Mutating a minibinder against a DUF1934 domain-containing protein

The target is a DUF1934 domain-containing protein from Paenibacillus.

Target sequence: MSVWSPVKLQIHSVADGEKVNQQVVGEALRKGNALYIRYVEEEQLPGSEPIRNTVKITDHSVKLIRHGGVESEQTFEQGKRLPGFYRSPYSSFALSTDTKELSLSLSNLSGKISFSYDLYVFEEQSGQLSISIEIQEDQ

Starting minibinder: MSLEELKKEFLDFLKENNSKYYEEAKELFEKVPDEAVETALKIFMLSKYSMGSYQMAAVVIVLLKKNQ

Predicted starting complex, target first:
């Protein structure tokens, strides 16, 4: 029987050479050829819906999916610029991510994923980001 | 939240994360109409405490530049 298992997530982001950390609690599930990680964003504007985050990880890709107060999708595959979108009550726009590096080191429900990308909004390069997520099973 | 509270939250985030956008954001707040600033900052605040907040800070800068 497949069930979601609790995990701790350490999210490390790099912008302009500085490393920034976030810690969140979530759940993980292996289904088919994918590892799924989900968590709910705890802080949002008063009156907005909660935002449910899902990270889908396969052998060669990471997909970030958001539902609720924000609807968005971003896909990362090494060497590819892939389309995505953002939608909220305040704005809706296309974006794309040009993934420079993608590294996966996973065992069961634990491990590390890392990716770096150029972000494009309105067909203009808006930033360069590097993100790693360390996943630790609590069970 | 007031506009000034939204600006403070964004600038504090940029400062805490040593973002290259800190001074540029301050300049854009002076040049861009308050309504456009408020809209962009609400987009940031929807994702402030998650992985999306880091890229959304960059998105806010693009949005502000489009409105100056």
């Amino acid at each position: 029987m497949s069930v979601w298992s609790p995990v701790k997530l350490q999210i490390h982001s790099v912008a302009d050479g500085e490393k920034v950390n976030q810690q969140v609690v979530g759940e993980a599930l292996r289904k088919g050829n994918a590892l799924y990680i989900r968590y709910v964003e705890e802080e949002q504007l008063p009156g907005s819906e909660p935002i449910r985050n899902t990270v889908k990880i396969t052998d060669h890709s990471v997909k970030l999916i958001r539902h609720g107060g924000v609807e968005s999708e971003q896909t990362f595959e090494q060497g590819k610029r892939l389309p995505g979108f953002y939608r909220s009550p305040y704005s809706s726009f296309a974006l794309s991510t040009d993934t420079k590096e993608l590294s996966l080191s996973l065992s069961n429900l634990s491990g590390k994923i890392s990716f770096s990308y150029d972000l494009y909004v309105f067909e203009e390069q808006s930033g360069q980001l590097s993100i790693s997520i360390e996943i630790q099973e609590d069970q | 939240m007031s506009l000034e509270e939204l600006k403070k939250e964004f600038l504090d985030f940029l400062k805490e994360n040593n973002s290259k956008y800190y001074e540029e954001a301050k300049e854009l707040f002076e040049k861009v109409p308050d309504e456009a600033v408020e809209t962009a900052l609400k987009i940031f605040m929807l994702s402030k405490y998650s992985m999306g907040s880091y890229q959304m800070a960059a998105v806010v800068i693009v949005l502000l530049k489009k409105n100056q």

All structures and binding effects described here are computed, and none has been measured.

The first variant is Lys42Arg, in binder helix 3, where the lysine rests against target Leu45 and Tyr90. Predicted binding is essentially unchanged. The arginine keeps the Tyr90 contact but loses Leu45, and the starting sequence remains the working design.

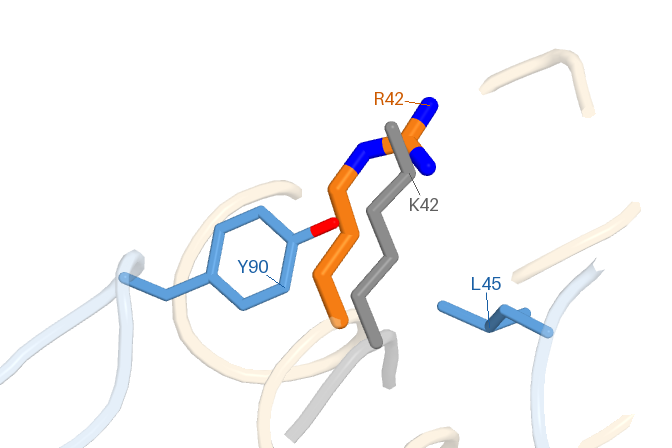
Lys42Arg beside target Leu45 and Tyr90, with the old side chain gray, the new one orange and target residues blue. Dashes in these pictures mark polar contacts in a single prediction; only those that persist from model to model count as bonds in the text.

Tyr54Gln replaces a helix 4 tyrosine that touches target Val20. The mutation is predicted to strengthen binding greatly. Glutamine hydrogen-bonds to target Ser13 and the backbone of Val14 and Glu18, while lying against Val14, Ala15 and Val20. Its flexible amide, both donor and acceptor, probably suits the exposed polar groups of these strands better than a bulky ring does. The working design takes Gln54.

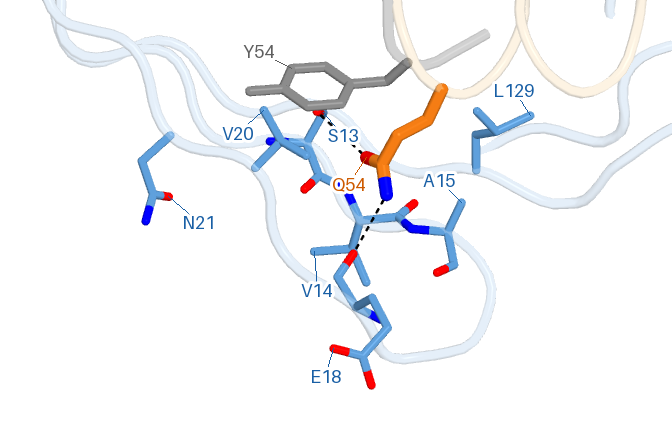
Tyr54Gln among target Ser13, Val14, Ala15, Glu18 and Val20.

Val62Leu enlarges a helix 4 residue that now contacts target Phe122. This variant ranks about level with the working design and is set aside. Leucine reaches target Val121 as well, and binder Lys66 gains a salt bridge to target Glu124, but neither brings an evident benefit.

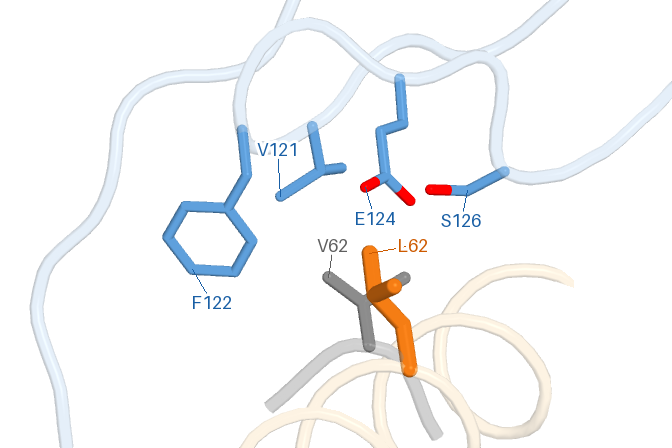
Val62Leu near target Val121, Phe122 and Glu124.

Asn17Arg + Met56Glu alters a helix 1 asparagine that grazes target Glu18, Lys19 and Val20, and a helix 4 methionine lying against target Tyr86. The result is a far poorer predicted binder and is dropped. Arg17 contacts target Glu18, while Glu56 trades Tyr86 for a salt bridge with target Arg66. Putting a charge in a nonpolar site may cost more than the bridge returns, though the two mutations cannot be separated.

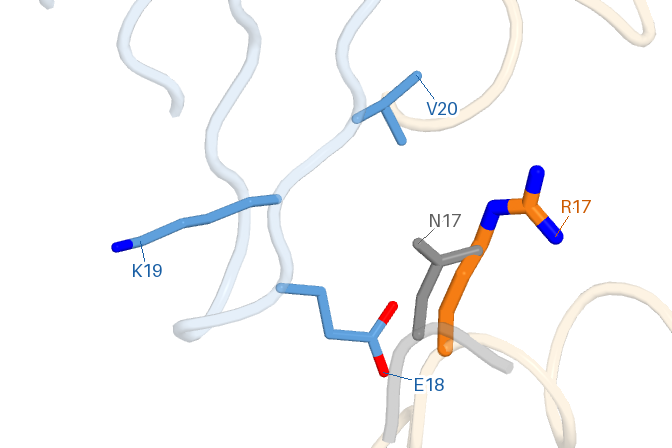
Asn17Arg beside target Glu18, Lys19 and Val20.

Leu63Ala trims a helix 4 side chain that meets target Phe122. It ranks lower, so the leucine stays. Alanine touches target Phe93 instead, and binder Ile43 shifts from target Tyr86 and Ser91 to Phe93. Leucine's bulk probably helps seat the binder against this aromatic surface.

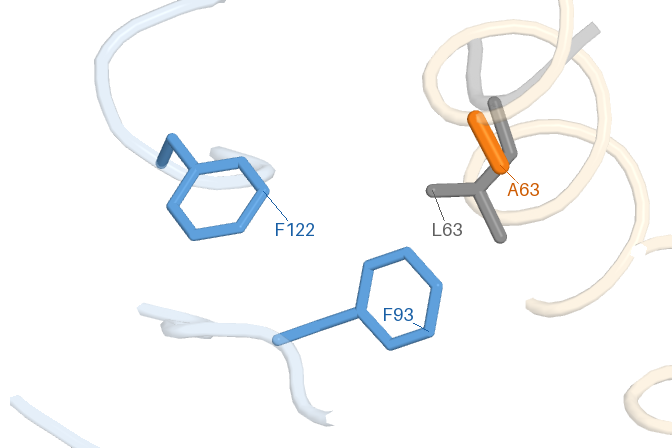
Leu63Ala with target Phe93 and Phe122.

Gly52Tyr adds a side chain in helix 4 where glycine makes no lasting target contact. The variant is a better predicted binder and becomes the working design. Tyrosine lies against target Leu64 and Arg66 and hydrogen-bonds to Asn53. The ring likely fills vacant space while presenting its hydroxyl to a polar partner.

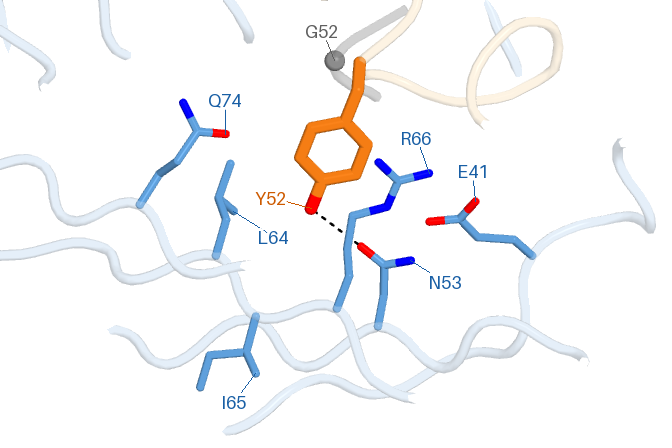
Gly52Tyr among target Asn53, Leu64 and Arg66.

Ala58Ser puts a hydroxyl on a helix 4 residue that only brushes target Ser126. The ranking hardly moves, and alanine is retained. Serine hydrogen-bonds to both the backbone and side chain of Ser126, but these bonds may merely replace ones made with water.

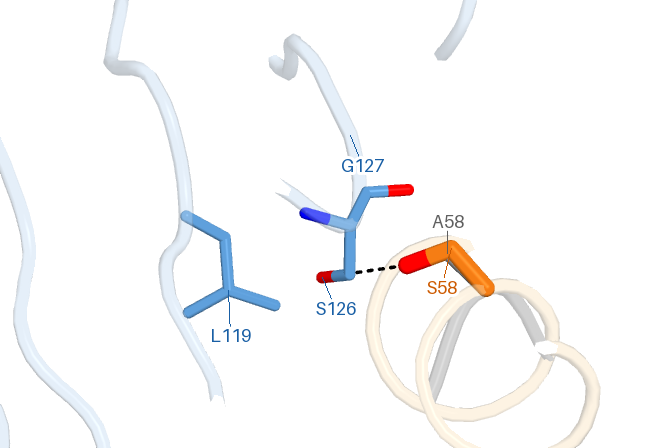
Ala58Ser near target Leu119, Ser126 and Gly127.

Asn18Gln + Lys66Arg changes a loop asparagine hydrogen-bonded to target Glu18 and a helix 4 lysine touching target Phe122. Together they are predicted to strengthen binding, and both are carried forward. Binder Arg66 keeps the Phe122 contact, and Gln18 meets target Ala15. Binder Ser19 now bonds to target Glu18, while binder Phe13 and Asn17 settle against target Val20. The gains cluster around the loop, suggesting a closer fit there, but neither mutation is tested alone.

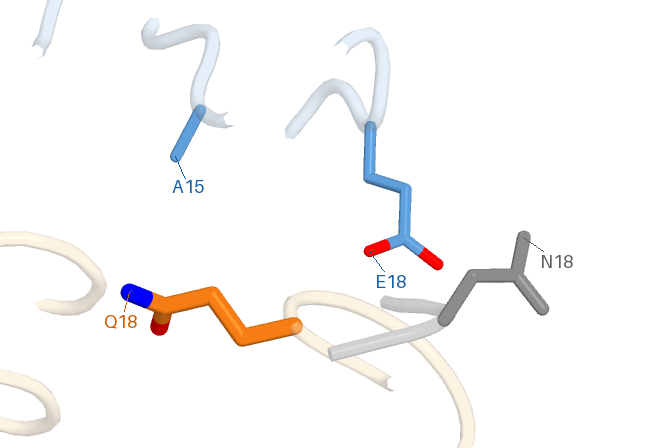
Asn18Gln with target Ala15 and Glu18, the old binder superimposed on the new pose.

In Asn17Arg + Tyr52Arg, arginines replace the asparagine touching target Val20 and the tyrosine engaging target Asn53, Leu64 and Arg66. The pair ranks lower and is discarded. Arg17 touches target Glu18 and Val20, but the contacts recently gained by binder Phe13, Gln18 and Ser19 disappear. Arg52 still reaches target Leu64 and Arg66 and bonds to Gln74 instead of Asn53. Repulsion from the positive target Arg66 is plausible, although either mutation could contribute.

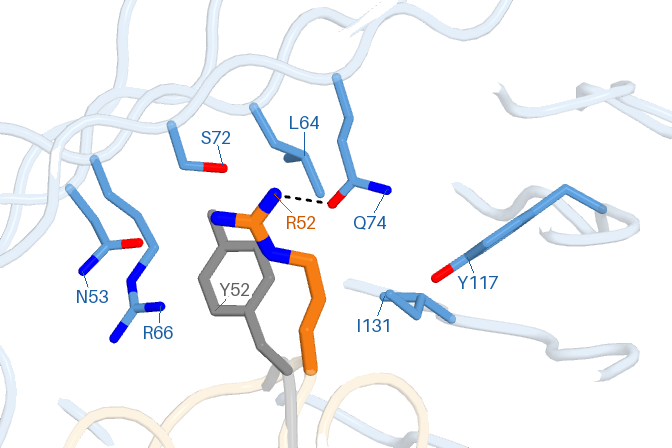
Tyr52Arg among target Asn53, Leu64, Arg66 and Gln74.

Arg66Trp replaces the binder arginine resting on target Phe122. Predicted binding stays about the same, so the working design keeps arginine. Tryptophan contacts target Val121 and Phe122 and hydrogen-bonds to Glu124, but binder Leu63 loses Phe122, perhaps offsetting the gain.

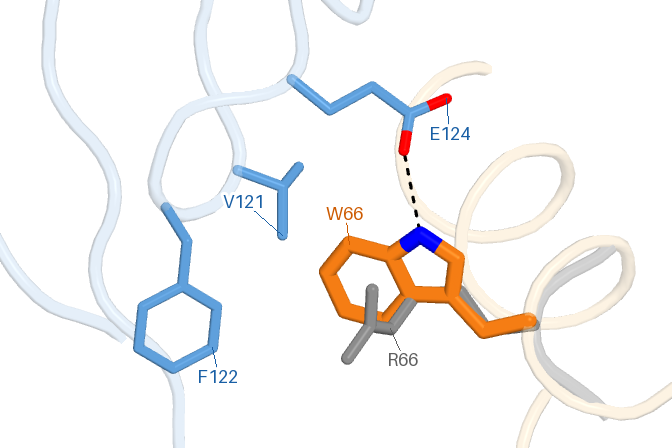
Arg66Trp beside target Val121, Phe122 and Glu124.

Arg66Tyr puts a different ring in place of that arginine beside target Phe122. It too ranks about level and is not adopted. Tyrosine simply preserves the contact, which several large side chains seem able to supply.

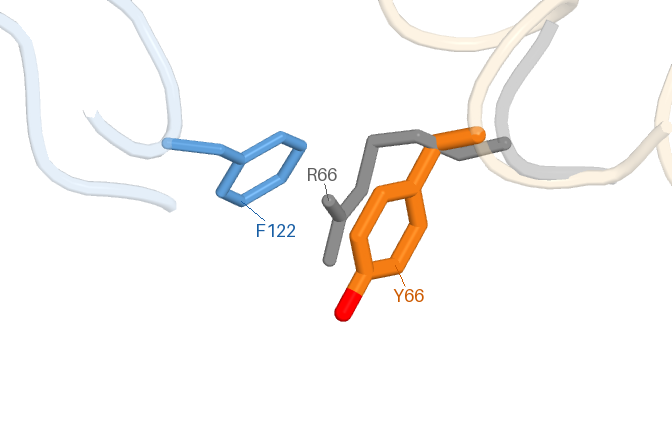
Arg66Tyr beside target Phe122.

Lys42Asn + Gln55Phe changes the lysine on target Tyr90 and a helix 4 glutamine that hydrogen-bonds to target Gln74 and Tyr117 and touches Leu119 and Leu129. The combination is predicted to weaken binding sharply and is rejected. Asn42 retains Tyr90. Phe55 contacts target Gln74, Leu95, Tyr117 and Leu119 but makes neither hydrogen bond, and binder Met51 loses target Tyr39 and Ile133. The ring may leave polar groups unpaired and disturb the fit nearby, though its effect is not isolated.

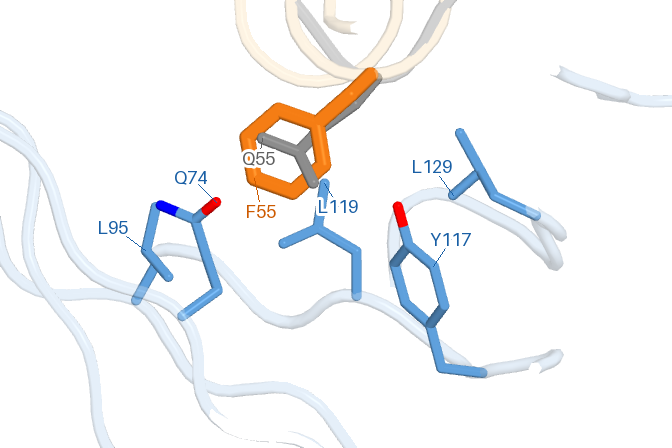
Gln55Phe among target Gln74, Leu95, Tyr117, Leu119 and Leu129.

Asn17His swaps the helix 1 asparagine that leans on target Val20. The variant is a comparable predicted binder, and asparagine stays. Histidine keeps Val20 and bonds to the backbone of target Lys19, while binder Gln54 loses a bond to the backbone of target Ala15, possibly an even exchange.

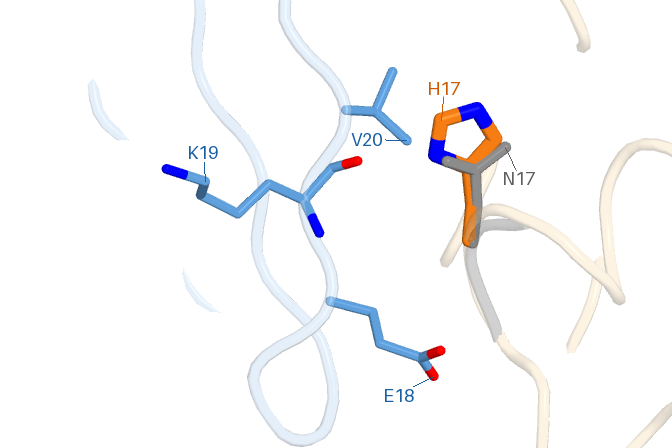
Asn17His with target Glu18, Lys19 and Val20.

Tyr52Asn shortens the residue that bonds to target Asn53 and covers Leu64 and Arg66. It ranks far lower, leaving the working design as it is. Asparagine bonds to target Gln74 but keeps none of the tyrosine's contacts, and binder Phe13, Gln18 and Ser19 also lose interactions. This suggests that the site favors a large side chain able to reach Leu64, and that a hydrogen bond alone is no substitute.

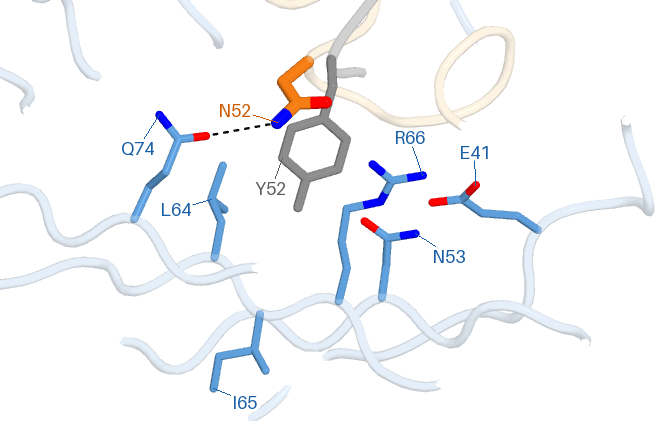
Tyr52Asn among target Asn53, Leu64, Arg66 and Gln74.

Met45Ile + Lys48Phe alters a helix 3 methionine against target Leu45 and a loop lysine that skims target Gln44. This is a poorer predicted binder and is not kept. The new residues make much the same contacts as the old, while binder Asn17, Gln18 and Ser19 lose interactions elsewhere. The local contacts do not explain the decline.

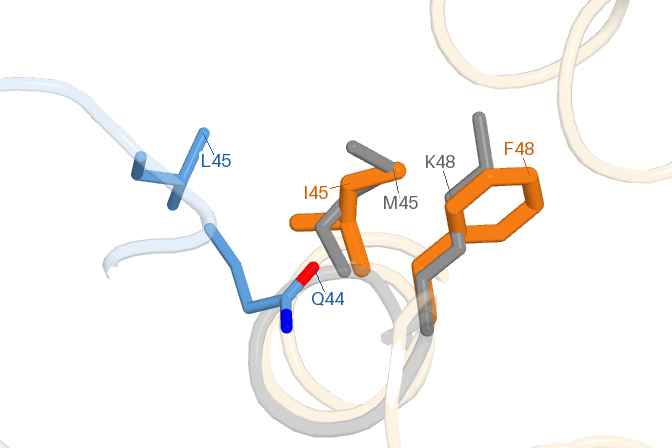
Met45Ile + Lys48Phe near target Gln44 and Leu45.

Met1Leu changes the binder's first residue, which has only a glancing contact with target Leu45. The ranking is about the same, and methionine remains. Leucine finds no stable partner on the target, consistent with a terminus that contributes little.

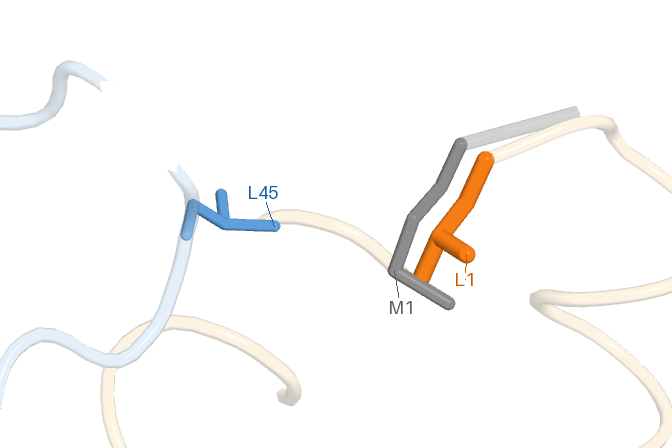
Met1Leu near target Leu45.

Met56Phe replaces the helix 4 methionine against target Tyr86. Predicted binding is little changed, and the mutation is left out. Phenylalanine holds the same contact, suggesting that either nonpolar side chain serves here.

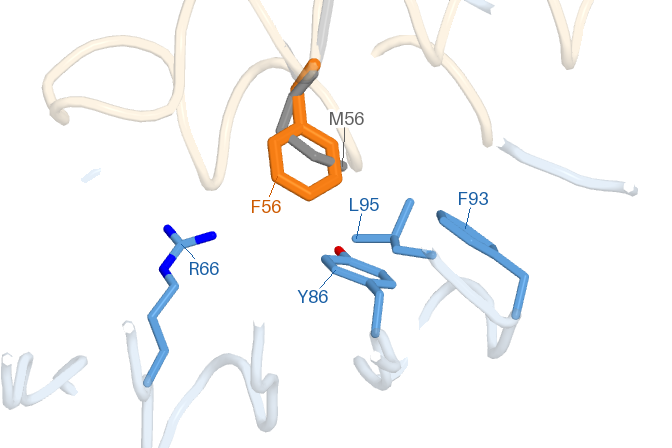
Met56Phe among target Arg66, Tyr86, Phe93 and Leu95.

The best design overall carries Asn18Gln + Gly52Tyr + Tyr54Gln + Lys66Arg. It ranks far higher than the starting minibinder, and its interface is predicted with confidence.

Final sequence: MSLEELKKEFLDFLKENQSKYYEEAKELFEKVPDEAVETALKIFMLSKYSMYSQQMAAVVIVLLKRNQ

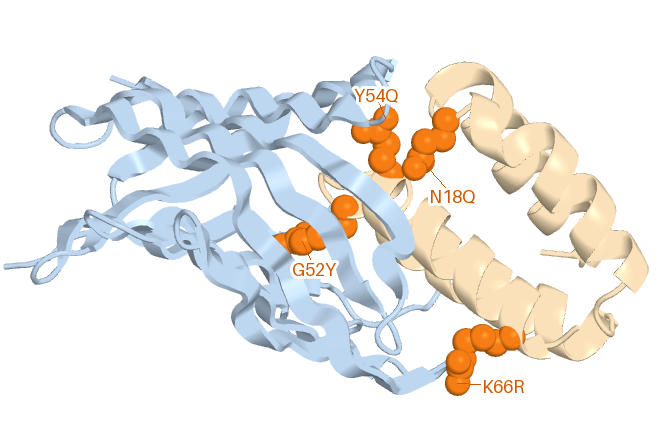
The final complex, with the target pale blue, the binder pale orange and side chains that differ from the start as orange spheres.

Against this target, the predictions favor a binder whose helix 4 combines close nonpolar contact with well-placed hydrogen bonds. They prefer glutamine at position 54, bonding to target Ser13 and nearby strand backbone, and tyrosine at 52, covering target Leu64 and Arg66 while bonding to Asn53. Less directly, they support keeping Gln55 paired with target Gln74 and Tyr117, and they favor binder Gln18 and Arg66 as a pair.

Nonpolar side chains carry much of the remaining modelled interface. Binder Met51 sits among target Ile11, Tyr39, Leu64, Ile131 and Ile133, and binder Ile43 and Leu46 meet target Tyr90. Position 56 accepts methionine or phenylalanine against target Tyr86. Beside target Phe122, position 63 prefers leucine to alanine, while 66 tolerates arginine, tryptophan or tyrosine.

The predictions argue against shrinking Tyr52 or Leu63. On the weaker evidence of paired mutations, they also disfavor arginine at 17 or 52, glutamate at 56, phenylalanine at 55, and Met45Ile + Lys48Phe. Extra contacts alone, as seen at binder positions 58 and 62, do not ensure stronger predicted binding.